# Fitting a helical minibinder to Hylemonella bacterioferritin

This site on Hylemonella bacterioferritin poses a problem of mixed chemistry. Leucines, isoleucines and prolines lie along its helices among histidines, an asparagine and acidic residues, with a loop running alongside. A binder has to cover the greasy surface without stranding polar groups away from water.

Target sequence: MRARFASNFAGDVPAVHRPEVIDVKEQVLRLLKDSLIKELVCVIRYNHLSADTGMRPQMTAEFLLHTHEELAHAYKLARYIAALGGDLDYSPDLVMRMSRATHEYHHDLPSMIASHLKSQRALLVKYAEIVHWMDAQDVFPRRLLEEIVEEERAHAEELQSWLAH

Starting binder, 85 residues: SDELVDDAEKIIDKADNADELFELMSKAKKKVISDIRDLAKEADDDDDDDDDLEEEVEEIAKDADEFFFDAIKKFIKFLFKELKE

All structures and binding outcomes here are computed predictions, and none has been measured experimentally. Each variant is compared with the parent sequence, meaning the best design at that point. Mutations are always in the binder, which faces the target with helices 2 and 3.

## A18→G/A61→D/L79→V/L83→V

A18 in helix 2 touches target Y75. In helix 3, A61 meets target A51, L79 meets target Y75 and A78, and L83 meets target I81, A82 and L88. Mutating all four brings a large predicted loss. The variant cannot be placed reliably on the target, so its contacts are unknown. Shorter, β-branched valines, a flexible glycine and a new charge could each contribute.

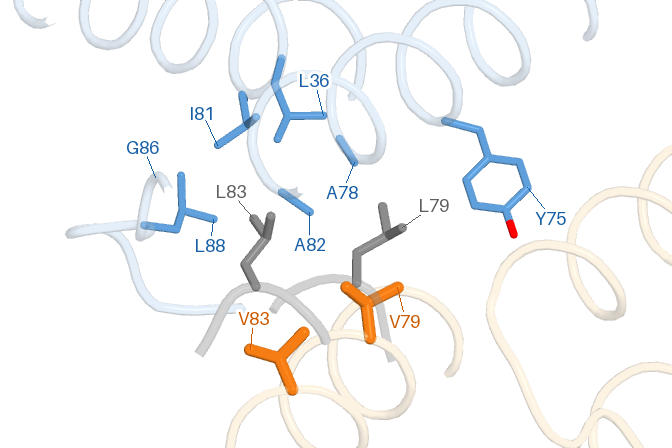
L83→V and L79→V laid onto the parent's pose near target Y75, A78, A82 and L88, with old side chains gray, new ones orange and target residues blue. Only one of the repeated predictions is pictured each time, with dashes for its possible hydrogen bonds; the text counts only contacts that most of the models share.

## D65→L

D65 in helix 3 hydrogen-bonds to the side chain and backbone of target H48. Leucine here gives a predicted loss. It lies against target N47, H48 and A51, with a backbone hydrogen bond to N47, but the bonds to H48 are gone. This polar patch may prefer a carboxylate to a hydrocarbon.

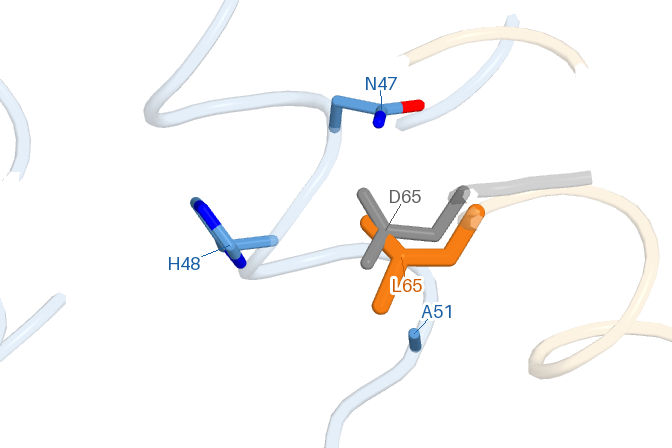
D65→L beside target N47, H48 and A51.

## I36→L/I72→V/L79→Q/L83→A

I36 in helix 2 covers target P57 and A61, while I72 in helix 3 rests on target I44. L79 and L83 lie around target A78 and A82. The predicted loss is large. L36 shifts to target T60 and A61, and Q79 reaches target A78 and L88, but V72 and A83 only graze the surface. Thinning the hydrophobic face of helix 3 is a likely cause.

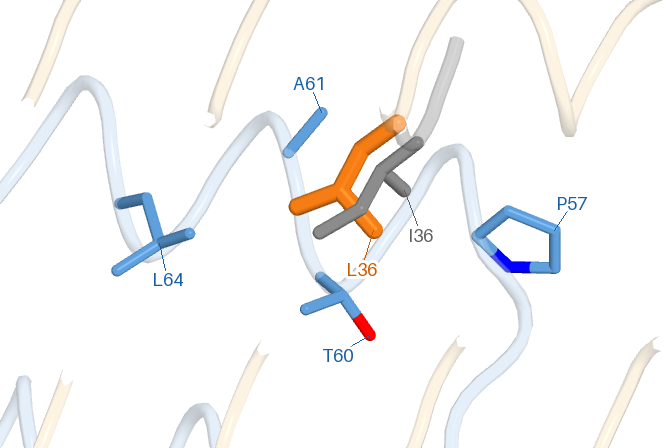
I36→L with target P57, T60, A61 and L64.

## K29→I/R37→N/F69→T/F75→Y

In helix 2, K29 hydrogen-bonds to target N47 and T67, and R37 forms a salt bridge with target E62. In helix 3, F69 contacts target I44, M96 and R100, and F75 contacts target L71 and Y75. Together the mutations produce a predicted loss.

I29 now touches target L64 and H68, T69 hydrogen-bonds to target N47, and the new tyrosine keeps only target L71. Giving up the salt bridge and the ring at 69 may outweigh the new contacts, though no mutation is isolated.

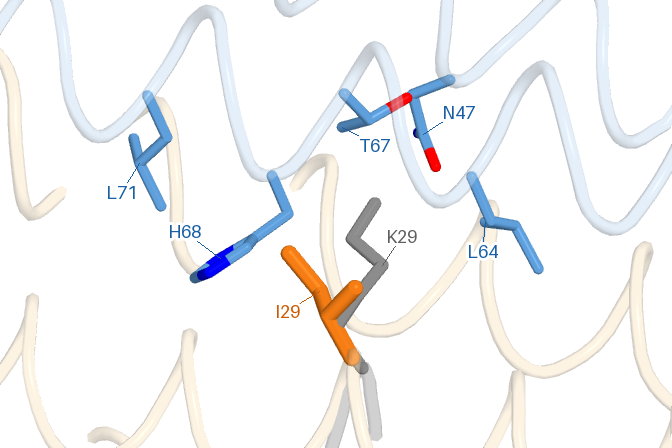
K29→I among target N47, L64, T67, H68 and L71.

## D19→E/F22→Y/D65→N/F80→R

In helix 2, D19 hydrogen-bonds to target Y75, and F22 covers target L71, A72 and Y75. In helix 3, D65 bonds to target H48, and F80 nestles among target L88, Y90, S91, P92 and V95. This variant comes out as a predicted loss.

Y22 keeps the ring's contacts, but E19 loses the hydrogen bonds and N65 switches to target N47. R80 bonds to the backbone of target Y90 while leaving P92 and V95, plausibly a poor trade for nonpolar burial.

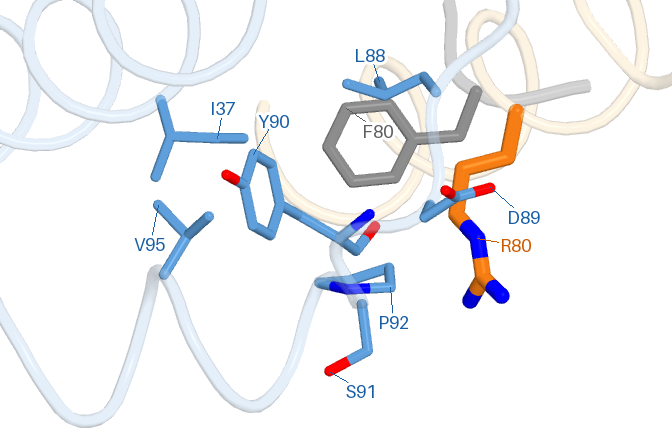
F80→R near target L88, Y90, S91, P92 and V95.

## K29→M

K29 lies against target H68 while bonding to target N47 and T67. Methionine alone yields a predicted gain and joins the parent sequence.

M29 contacts target H68 and L71. Nearby, binder K30 picks up target H68 and binder I72 picks up target V43, although some hydrogen bonds elsewhere disappear. Burying a lysine means stripping water from its charge, a cost that hydrogen bonds do not always repay. Methionine probably offers similar reach and flexibility without that penalty.

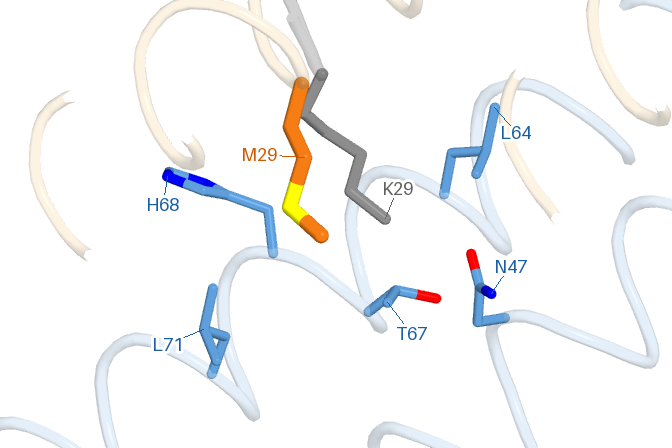
K29→M with target N47, T67, H68 and L71.

## F69→V/I72→V/F80→R/L83→I

Along helix 3 of the new parent, F69 touches target I44, H48 and M96, and I72 touches target V43 and N47. F80 spans target I37 and the stretch from L88 to P92, while L83 shares a backbone hydrogen bond with target L88. A large predicted loss follows.

V69 retains only target M96, V72 moves to target I44, R80 retains only target L88, and I83 lacks the backbone bond. The helix seems to lose its fit at several points at once.

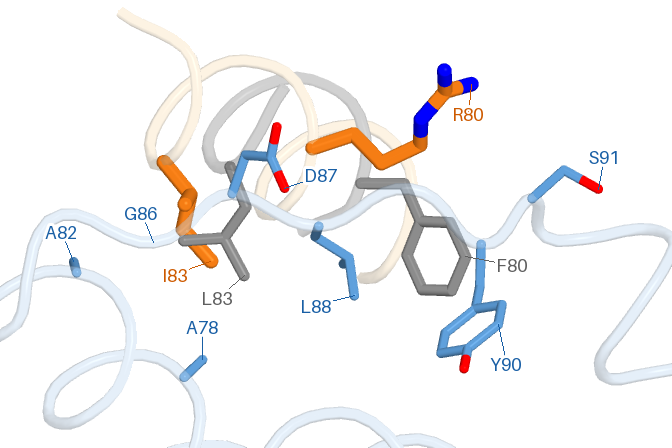
L83→I and F80→R near target A78, D87, L88 and Y90.

## A64→S/D65→E/I76→V/E85→S

In helix 3, A64 skims target N47, D65 hydrogen-bonds to target N47 and H48, and I76 meets target L40, P92 and V95. The terminal E85 has no lasting partner. The result is a predicted gain, and all four mutations are carried forward.

E65 lies along target N47, H48 and A51, keeping the backbone bond to N47 but not the side-chain bonds. The other three positions behave as before. Elsewhere, binder F68, I72 and F80 gain target L64, I44 and V95, respectively. The helix may settle more snugly, but no single mutation can take the credit.

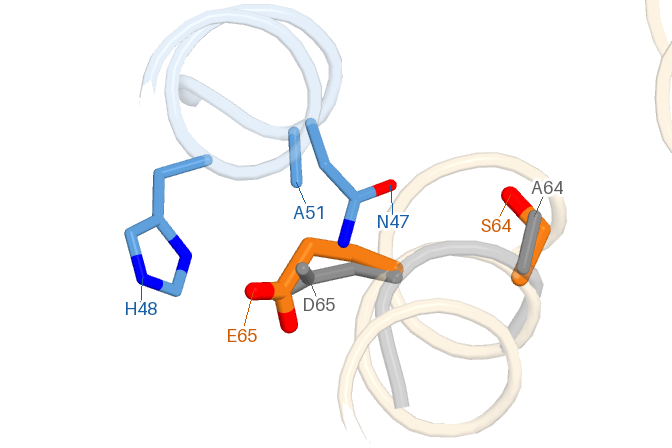
D65→E and A64→S beside target N47, H48 and A51.

## F22→I/K30→E/D44→I/L79→I

F22 covers target L71, A72 and Y75, K30 touches target H68, and L79 meets target L40 and A78. D44 in helix 2 makes no stable contact. This set leads to a predicted loss. I22 gives up target A72, E30 leaves target H68, and I79 gives up target L40, while position 44 stays unengaged. Several small gaps probably add up.

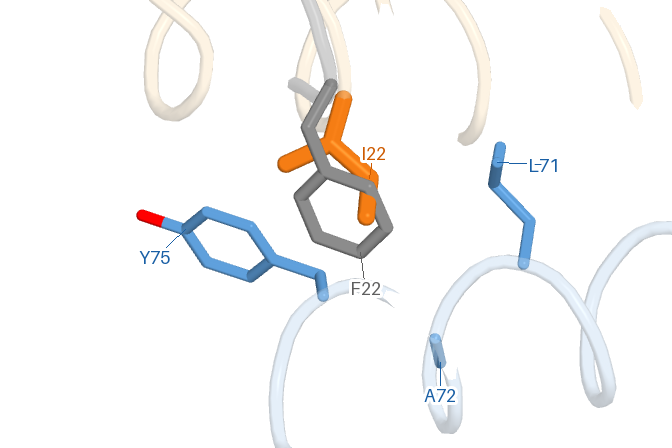
F22→I against target L71, A72 and Y75.

## D19→Y/F68→E/F69→L/L83→I

D19 bonds to target Y75. In helix 3, F68 touches target L64, F69 touches target I44 and M96, and L83 touches target A78, A82 and L88. Here the predicted loss is large, and no dependable binding arrangement emerges. A charge beside target L64 or β-branching at binder position 83 could be harmful, but there are no contacts to settle it.

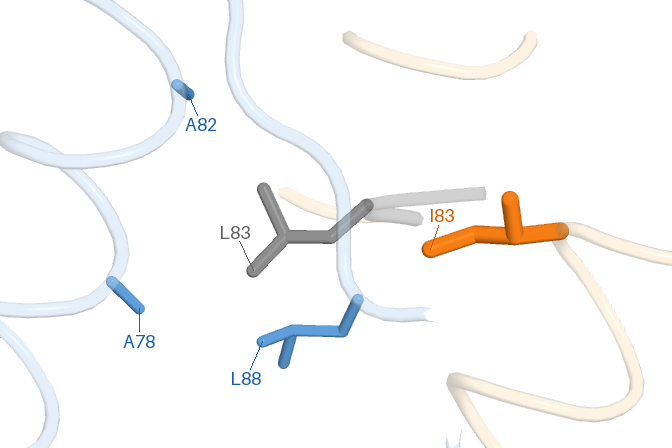
L83→I laid onto the parent's pose near target A78, A82 and L88.

## F22→Y

This mutation adds a hydroxyl to the ring covering target L71, A72 and Y75. The prediction is essentially unchanged, and the parent keeps phenylalanine. Tyrosine meets the same residues, suggesting that the ring does the work and the hydroxyl is simply tolerated.

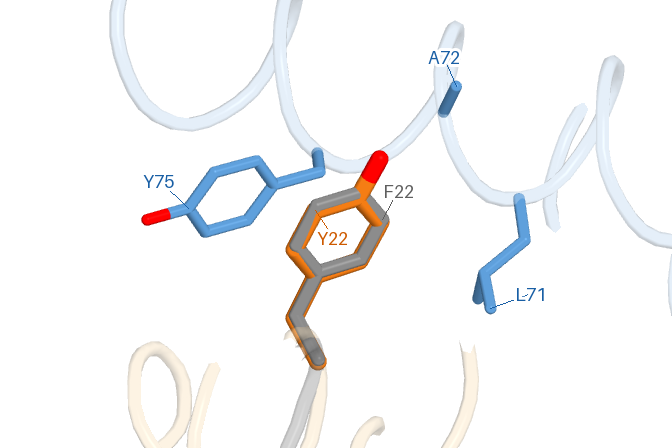
F22→Y against target L71, A72 and Y75.

## R37→F/V57→L/F80→K/K84→R

R37 and K84 form salt bridges with target E62 and D89, respectively. V57 in helix 3 touches target P57 and T60, and F80 fills a pocket that includes target I37, L40, L88 and V95. The variant suffers a large predicted loss.

L57 meets target M55 and P57, but K80 keeps only target L88. Both salt bridges vanish, even though position 84 stays positive. The vacated pocket and broken ion pairs are likely contributors.

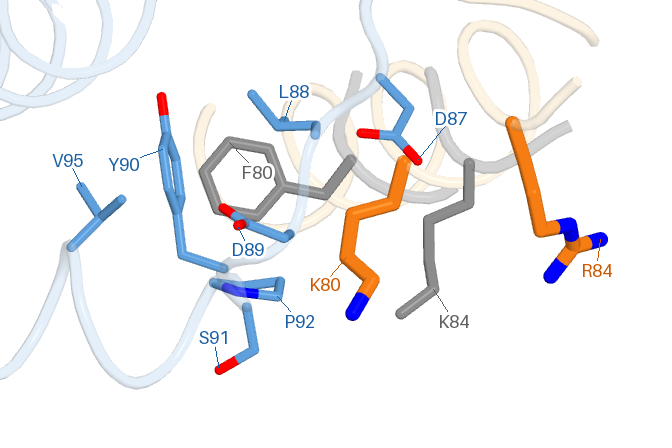
F80→K and K84→R near target D87, L88, D89, Y90 and P92.

## I33→W/A40→S/E65→Q/F80→V

In helix 2, I33 rests on target L64 and L65, and A40 on target P57. E65 lies by target N47 and H48, and F80 occupies its pocket. The outcome is a large predicted loss.

W33 adds a hydrogen bond to the backbone of target A61, Q65 adds one to target H48, and S40 keeps its contact. However, V80 reaches only target Y90, and the binder's R37 salt bridge breaks. Valine is hydrophobic but probably too small for this pocket.

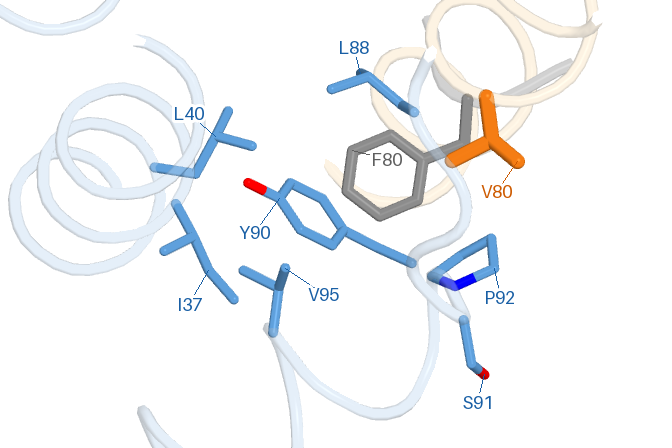
F80→V among target I37, L40, L88, Y90 and V95.

## L83→M

L83, near the end of helix 3, contacts target A78, A82 and L88. With methionine, predicted binding stays about level, so leucine remains. M83 preserves those contacts and the backbone bond, and adds target I81. Meanwhile, binder V76 and F80 lose target P92, which may offset the extra reach.

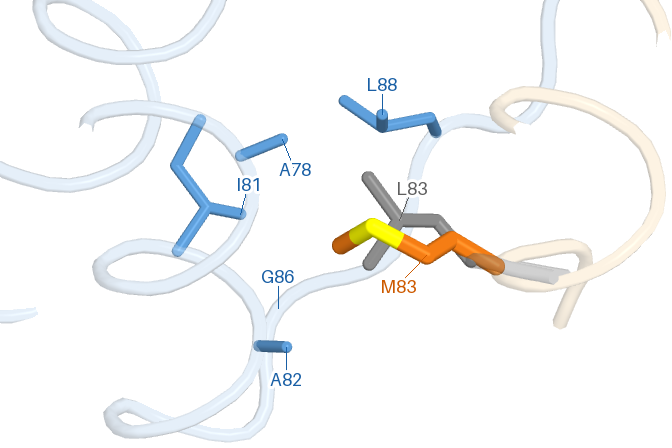
L83→M with target A78, I81, A82 and L88.

## I72→N

I72 sits against target V43, I44 and N47. Changing it to asparagine causes a predicted loss. N72 holds only target I44, and binder V32 and F68 both lose target L64. A polar amide is probably a poor match for the aliphatic side chains it faces.

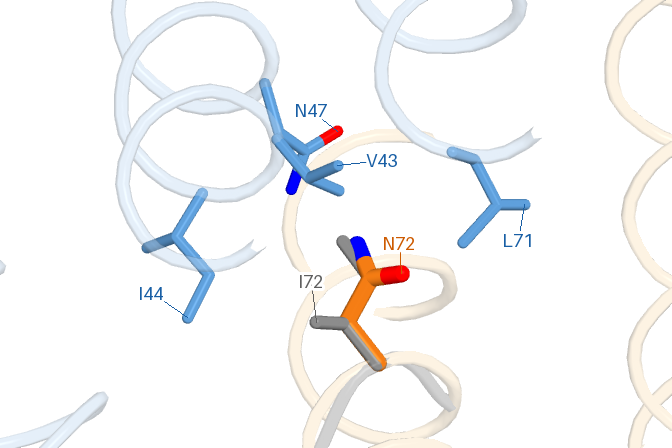
I72→N near target V43, I44, N47 and L71.

## D19→L/M25→F/I33→Q/F80→L

Along helix 2, D19 bonds to target Y75, M25 touches target L71, and I33 touches target L64 and L65. F80 sits in its pocket by target L88. The combination gives a large predicted loss, with no trustworthy placement on the target. A missing hydrogen bond, crowding at 25, polarity at 33 and a smaller side chain at 80 are all possible causes.

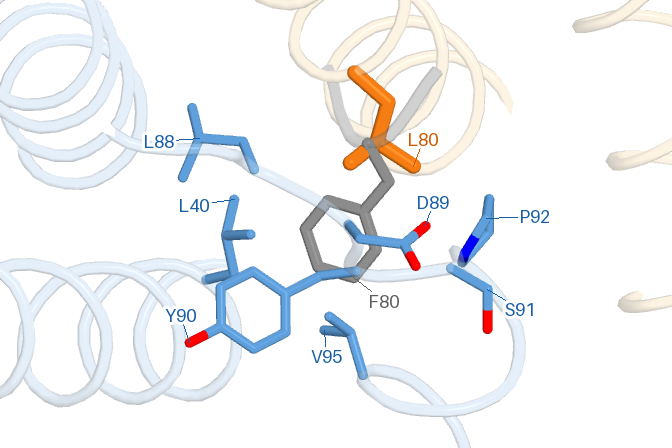
F80→L with target L40, L88, Y90, P92 and V95.

## The resulting design

The best design overall carries K29→M/A64→S/D65→E/I76→V/E85→S and is a predicted gain over the start, with a confidently modelled interface.

Final sequence: SDELVDDAEKIIDKADNADELFELMSKAMKKVISDIRDLAKEADDDDDDDDDLEEEVEEIAKDSEEFFFDAIKKFVKFLFKELKS

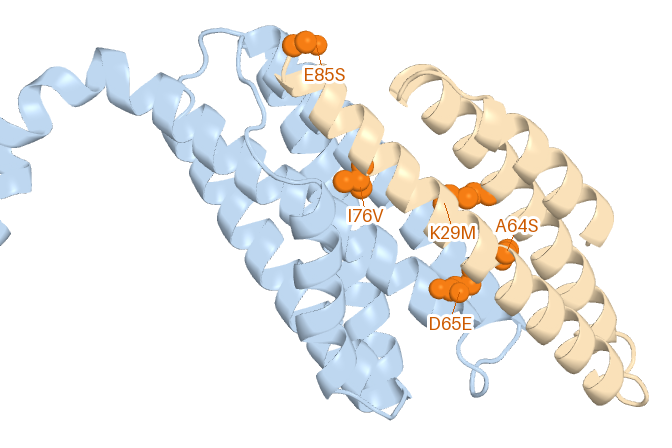
The whole final complex, with the target pale blue, the binder pale orange and side chains that differ from the start as orange spheres.

## What this target wants from a binder

The predictions favor a continuous hydrophobic face across both helices. On helix 2, that means methionine rather than lysine at 29, against target H68 and L71, and an aromatic ring at 22, either F or Y. On helix 3, they favor isoleucine at 72 over target V43 and I44, and leucine or methionine at 83. F69, L79 and especially the pocket-filling F80 also look important, although they change only alongside other mutations. Valine appears sufficient at 76.

Around that face, the favored designs keep an acidic residue at 65 by target N47 and H48, and D19 bonded to target Y75. The final model also pairs binder R37 and K84 with target E62 and D89. The predictions argue against shrinking the hydrophobic residues at 69, 72, 79, 80 and 83 or making them polar, even when the replacement offers a new hydrogen bond.